# Minibinder variants against a Cupriavidus AraC family transcriptional regulator

The target is an AraC family transcriptional regulator from Cupriavidus, possibly a single domain of it.

Target sequence: MTEPPARAILYIHTVSGYCPMPLYQSDSILLEAYYFGDDSESLRLPCGSVCVGAGAILVDGIEPRQLQALRWTPDFLSFDAQGTRHRYPVSRPALVGPGQARFALL

Starting binder sequence: GRVERALEGFREYRAEIDAAEDKEDIKRIAKRHRGLIVAEAKLIVEAPDLFDEFYSRLDEDEKDRLSRAMERSETFQRILERVRRERGGRSQ

Predicted starting complex, target first:
């Protein structure tokens, strides 16, 4: 049996959108960064869904230009789903597929 | 030493911010750690070799968070300007 290259396995996993962990329907994510004192920045991005997995949050339905225009690293990603605010400490976003962004989960 | 205290202080501050529930918590945390921000600014102005050592011991994520905070925080820039002015005033 020939093993696929590790890069291809990772790409298939992220591109397929499979998430064995909770998948939430949400219209947007809120990205926030907090600096020294009470300085902060925030940006709300429209989206279609949020998958919270081990080590990462995958967000579908992101307009790539909006994410690429982000000039700061977020500290938190939050979204409203099922009547509850979900908030996660995150780092470094990356585009990992068509309209799909990955945020490293801290 | 000074570097070790700066590392501990930065990591403690970030851990508290990461655990904050809302903006009011962040304000309380920032007030408690105001001295840390002053100490970090003094490293930059008065002991840049020690600041470089402090910075070099941060992991990639910590470096990104700190550099973005320094670049984008108006509070940090105001404190940095004050420390520079105070250092210049001592030479007079």
């Amino acid at each position: 049996m020939t093993e696929p290259p590790a890069r291809a396995i990772l790409y298939i996993h992220t591109v397929s959108g499979y998430c064995p962990m909770p998948l939430y329907q949400s219209d947007s994510i809120l990205l926030e960064a907090y600096y020294f004192g009470d300085d902060s920045e925030s940006l709300r991005l429209p989206c279609g869904s949020v998958c919270v997995g081990a080590g990462a949050i995958l967000v579908d339905g992101i307009e790539p230009r909006q994410l690429q225009a982000l000039r700061w690293t977020p500290d938190f990603l939050s979204f409203d789903a099922q009547g509850t605010r979900h908030r996660y400490p995150v780092s470094r976003p990356a585009l990992v597929g068509p309209g799909q962004a990955r945020f490293a989960l801290l | 030493g000074r570097v070790e205290r700066a590392l501990e202080g930065f990591r403690e501050y970030r851990a508290e911010i990461d655990a904050a529930e809302d903006k009011e918590d962040i304000k309380r945390i920032a007030k408690r750690h105001r001295g840390l921000i002053v100490a970090e600014a003094k490293l930059i102005v008065e002991a840049p070799d020690l600041f470089d050592e402090f910075y070099s011991r941060l992991d990639e994520d910590e470096k990104d968070r700190l550099s973005r905070a320094m670049e984008r925080s108006e509070t940090f820039q105001r404190i940095l300007e004050r420390v520079r002015r105070e250092r210049g005033g001592r030479s007079q």

All structures, and all gains, losses or ties in binding, are computed rather than measured.

1. The predicted binding outlook for K23N/L66I is negative relative to the starting design, which remains the incumbent. In that design, binder K23 on helix 2 lies against target Y34, and binder L66 on helix 4 rests on target F36. Asparagine lacks the long aliphatic stem that lysine can lay across a ring, and isoleucine branches closer to the backbone than leucine, so either substitution could loosen the packing. The variant cannot be placed reliably on the target, leaving its new contacts unknown.

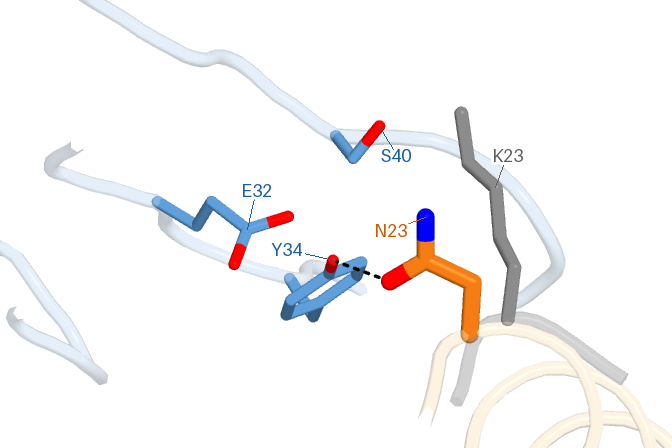
Binder substitution K23N near target E32, Y34 and S40, with the old side chain in gray, the new one in orange and target residues in blue. The close-ups each come from a single predicted structure, whose polar contacts are dashed; some don't hold up in repeat predictions, and the text doesn't count them.

2. Binding after R14Q/M70K is predicted to be worse than that of the incumbent, and the pair is dropped. Binder R14 on helix 1 forms a salt bridge with target D75, while binder M70 on helix 4 only grazes target F36. No dependable model of the new complex is available. Neutral glutamine cannot keep the salt bridge, and lysine brings a charge near a hydrophobic ring, so both are plausible causes.

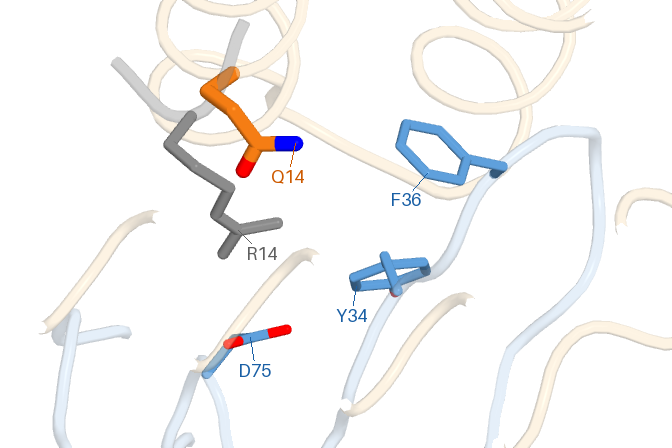
Binder substitution R14Q with target Y34, F36 and D75.

3. Under S73I, modelled binding to the target is impaired, so serine stays. Binder S73, in the loop between helices 4 and 5, sits against target F36 and D39 and hydrogen bonds to both, in the case of F36 through the backbone. The variant's position on the target is uncertain, but isoleucine has no hydroxyl for these bonds and is considerably bulkier. The site probably suits a small polar side chain.

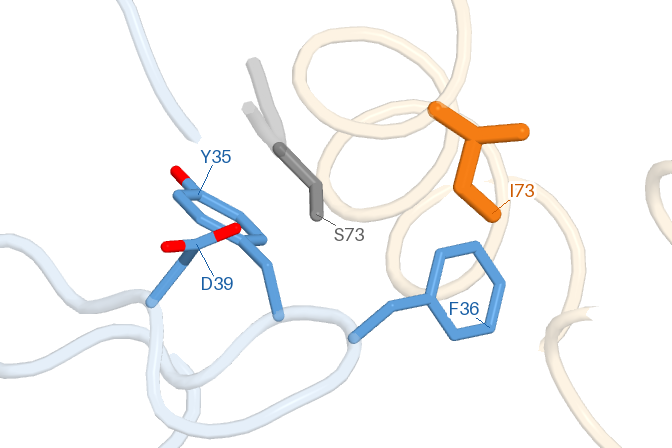
Binder substitution S73I, overlaid on the incumbent's pose, with target Y35, F36 and D39.

4. Variant R65L/R68F has lower predicted affinity than the incumbent and is set aside. Both arginines lie on binder helix 4. R65 forms a salt bridge with target D75 and a hydrogen bond to the backbone of target V90, while R68 bonds to the backbone of target R71 and leans on target W72. Leucine and phenylalanine can offer packing but none of these polar interactions. That may explain the decline, although the variant has no trustworthy pose and the two effects are not separated.

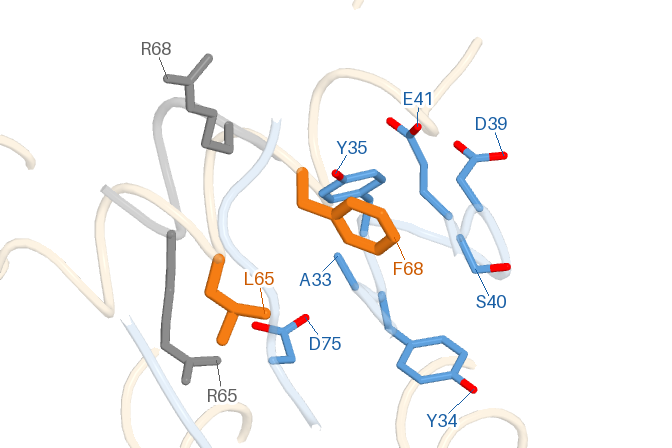
Binder substitutions R65L/R68F, overlaid on the incumbent's pose, with target residues including Y35, E41 and D75.

5. In the predictions, E60D/F76Y seems to diminish affinity, and the incumbent stands. Binder E60 on helix 4 has only marginal contact with target R92, whereas binder F76 on helix 5 packs against target F36. Both substitutions are conservative, but tyrosine adds a hydroxyl that is costly to bury without a hydrogen-bond partner. This makes F76Y the more natural suspect, though the new contacts are unresolved and the shorter aspartate may also contribute.

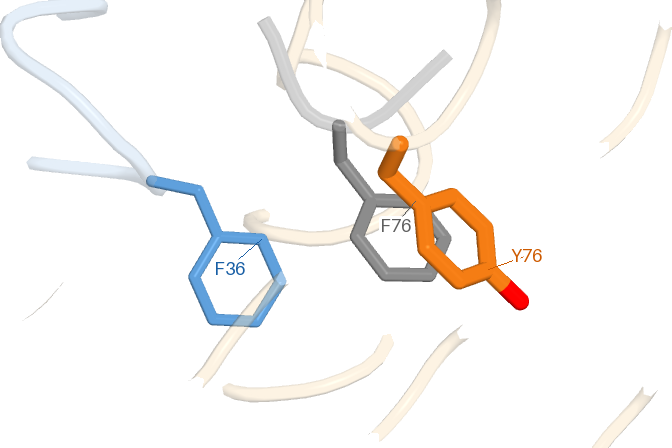
Binder substitution F76Y, overlaid on the incumbent's pose, with target F36.

6. When R65M is applied, the hold on the target is expected to weaken, so arginine is retained. Methionine keeps a long, flexible side chain at this helix 4 position but gives up the guanidinium group that pairs with target D75 and bonds to the backbone of target V90. No reliable bound arrangement emerges. Because position 65 changes alone here, the result suggests that its charge and hydrogen bonding matter and that length is not enough.

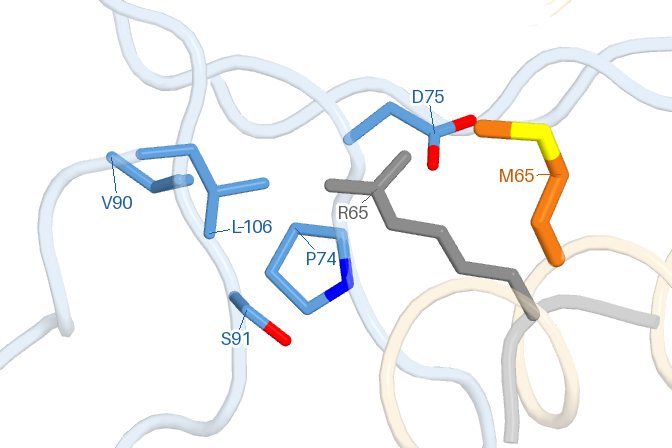
Binder substitution R65M, overlaid on the incumbent's pose, with target P74, D75, V90, S91 and L106.

7. For R14K/A69I, the computed binding outlook is unfavorable, and neither substitution is kept. Lysine preserves the charge with which binder R14 meets target D75, but has less reach and fewer hydrogen-bonding options. Binder A69 on helix 4 fits against target Y35 and F36, where a larger, branched isoleucine may hold the helix away from the surface. Crowding is only an inference, since the variant cannot be docked with confidence and the lysine could share responsibility.

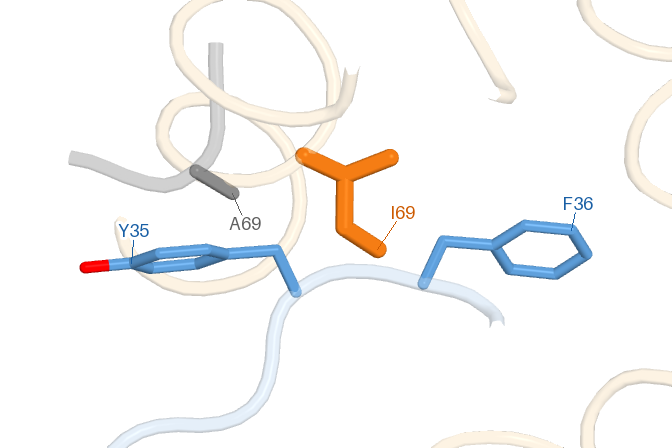
Binder substitution A69I with target Y35 and F36.

8. After I37V/F76Y, the binder is predicted to bind less well than the incumbent, which stays in place. Binder I37 on helix 2 and binder F76 on helix 5 both press on target F36. Valine removes a carbon from this hydrophobic enclosure and tyrosine makes it more polar, although the resulting geometry is unknown. Both variants carrying F76Y fare worse, which casts suspicion on the hydroxyl without isolating it.

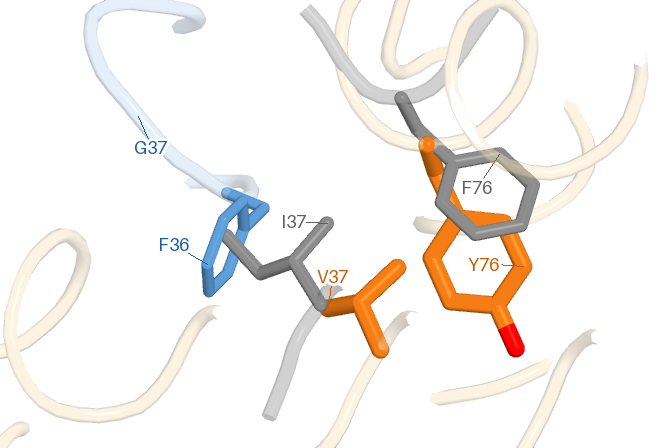
Binder substitutions I37V/F76Y with target F36 and G37.

9. Under D18A, predicted binding to the target is improved, and this variant becomes the incumbent. Binder D18 on helix 1 only brushes target F76, and the alanine has similarly faint contact with target F76 and P89. These contacts do not account for the gain. Alanine favors a helix more than aspartate does, and it removes a charge beside two nonpolar target residues, either of which might help.

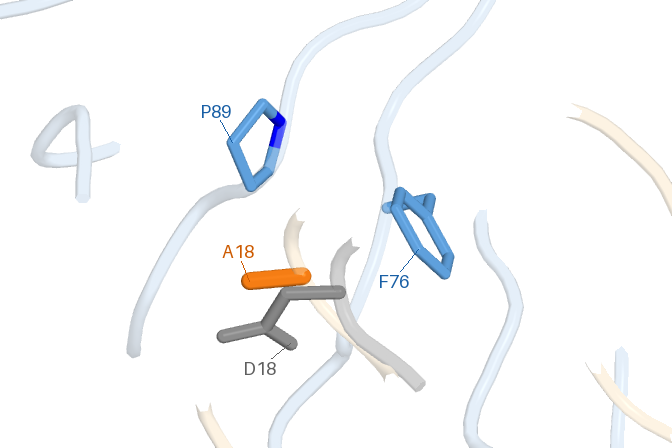
Binder substitution D18A with target F76 and P89.

10. Variant A30N/E74K has much higher computed affinity than the incumbent and replaces it, with D18A carried along. Binder A30 on helix 2 simply rests on target G37, whereas asparagine hydrogen bonds to the backbone of target Y35 and G37. On helix 5, binder position 74 keeps its backbone hydrogen bond to target D39, and lysine removes the like-charge pairing that glutamate had with that residue. Elsewhere, binder K23 regains its starting contact with target Y34, binder Y13 loses its bond to the target Y35 backbone, and binder S73 stops packing against target D39. New hydrogen bonds and relief of repulsion are both credible reasons for the gain, and neither can be credited alone.

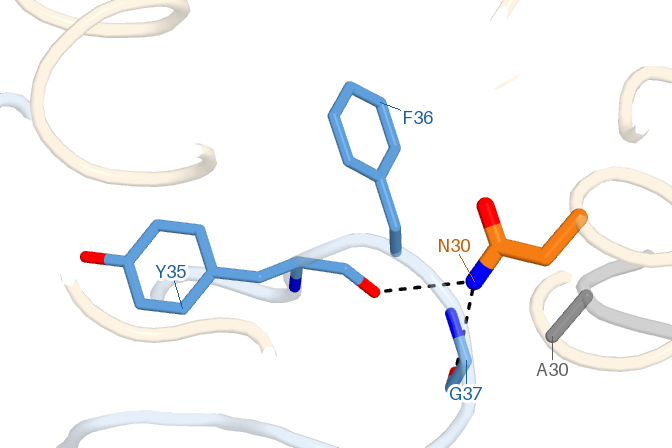
Binder substitution A30N with target Y35, F36 and G37.

11. As modelled, D61G/R65E appears to diminish affinity sharply, and it is not carried forward. On helix 4 of the incumbent, D61 hydrogen bonds to target S91, while R65 lies along target T73, bonds to the backbone of target P74 and V90, and forms a salt bridge with target D75. Glutamate would face D75 with a like charge, and glycine both removes a side chain and tends to destabilize a helix. The variant yields no credible pose, but its outcome agrees with the other replacements of R65.

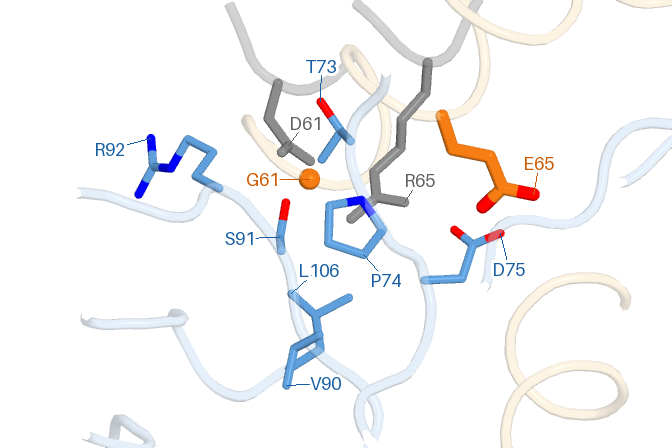
Binder substitutions D61G/R65E with target residues including T73, P74, D75, V90 and S91.

12. With N30A/I37F applied, binding is expected to weaken greatly, so the incumbent is unchanged. Returning binder position 30 to alanine trades the hydrogen bonds to the target Y35 and G37 backbone for simple packing on G37. Binder F37, also on helix 2, still meets target F36. Nearby, binder Y13 recovers its bond to the target Y35 backbone but leaves F36, and binder M70 and S73 gain packing on target F36 and D39, respectively. Binder R65 loses its packing on target T73, as does binder R68 on target W72. The result fits a useful role for N30, but the bulkier phenylalanine could also be unsettling the interface.

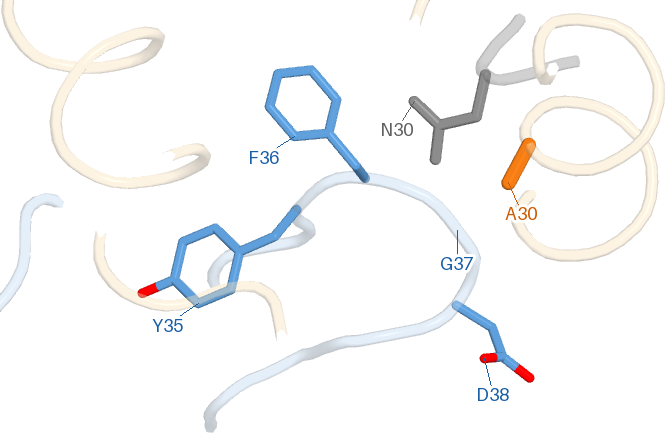
Binder substitution N30A with target Y35, F36, G37 and D38.

13. The modelled binding outlook for E21Y is negative, and glutamate stays. Binder E21, in the loop between helices 1 and 2, scarcely reaches target R87, while Y21 makes a hydrogen bond to it through the binder backbone. The contacts therefore do not explain the loss. A backbone bond needs no particular side chain, and glutamate may offer a longer-range attraction to the arginine that tyrosine lacks.

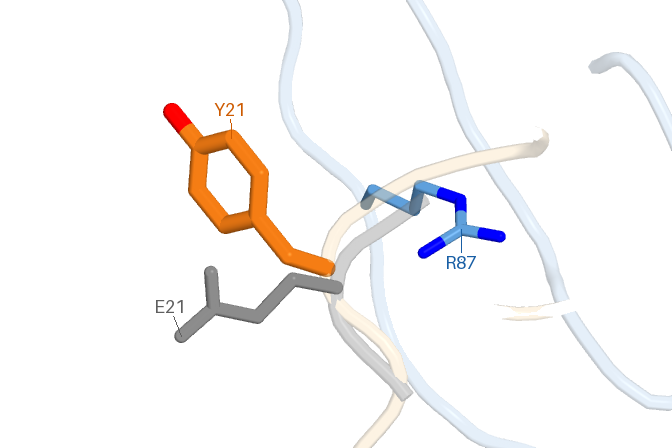
Binder substitution E21Y with target R87.

14. Predicted binding after A69K/F76R is far worse than that of the incumbent, and the pair is discarded. Binder A69 on helix 4 and binder F76 on helix 5 both make nonpolar contact with target F36. The substitutions put two long, charged side chains where they would probably have to shed water and compete for space around that ring. This reading rests on the old contacts, as the new ones cannot be assigned, but it matches the earlier losses involving either position.

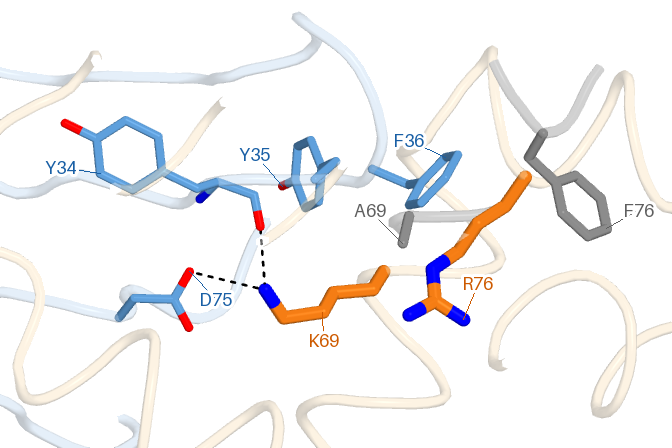
Binder substitutions A69K/F76R with target Y34, Y35, F36 and D75.

15. Under E40L, computed binding to the target is greatly improved, making this variant the incumbent. Binder position 40 on helix 2 makes only glancing contact with target F36, whether it holds glutamate or leucine, so no new contact explains the size of the gain. One possibility is that replacing a carboxylate with a nonpolar, helix-favoring side chain improves the rim of the hydrophobic site around F36. Another is that it steadies the binder's own fold.

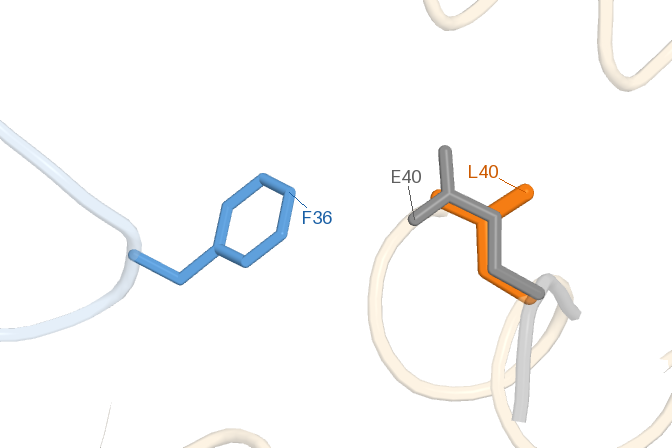
Binder substitution E40L with target F36.

16. Variant K23I has a predicted affinity similar to the incumbent's, so lysine is kept. Both side chains at this helix 2 position lie against target Y34. The contact thus seems to depend on aliphatic surface more than on positive charge. That also fits the poorer result with the short, polar asparagine, although K23N is tested only alongside L66I.

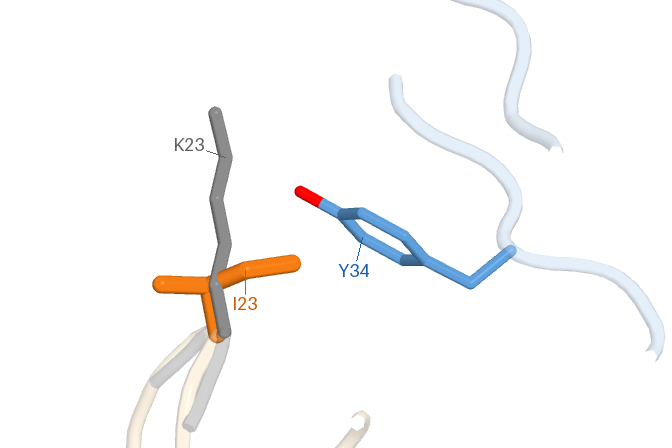
Binder substitution K23I with target Y34.

The best design in the series carries D18A/A30N/E40L/E74K. Its predicted binding is far better than that of the starting design, and its interface is modelled with confidence.

Final binder sequence: GRVERALEGFREYRAEIAAAEDKEDIKRINKRHRGLIVALAKLIVEAPDLFDEFYSRLDEDEKDRLSRAMERSKTFQRILERVRRERGGRSQ

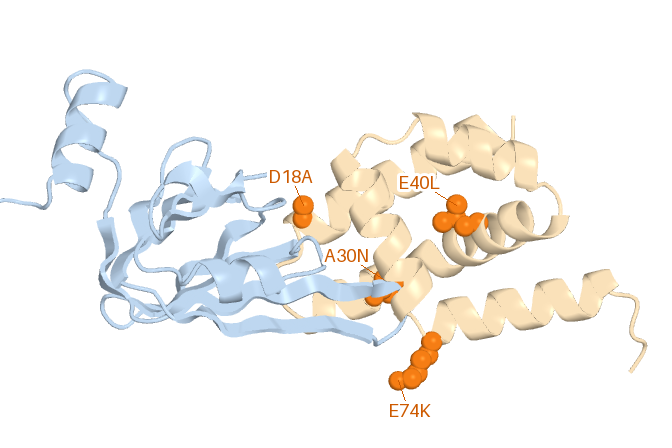
The whole final complex, with the target in pale blue, the binder in pale orange and the side chains of D18A/A30N/E40L/E74K as orange spheres.

The predictions favor a binder that surrounds target F36 with closely fitted, largely nonpolar side chains, here binder Y13, I37, L66, A69 and F76. Variants that reshape this group or add polarity to it all fare worse, though each carries two substitutions. Beside it, small polar residues at binder positions 30 and 73, asparagine and serine, bond to the target backbone from Y35 to G37. Target Y34 is covered by binder I26 and by position 23, where lysine and isoleucine serve about equally.

Around this center, the predictions favor complementary charge. The clearest case is binder R65 facing target D75, with weaker evidence from paired substitutions for binder R14 at the same aspartate and binder K74 beside target D39. In the final model, binder R68 and R72 also pair with target E41, and binder D64 with target R92. At the margins, alanine at binder position 18 and leucine at 40 are preferred to acidic residues, whereas glutamate at 21, near target R87, is preferred to tyrosine. The changes to avoid are those that strip the interface arginines of their polar groups, put a bulky hydrophobic residue at binder position 73, or bring charge or crowding into the site that holds target F36.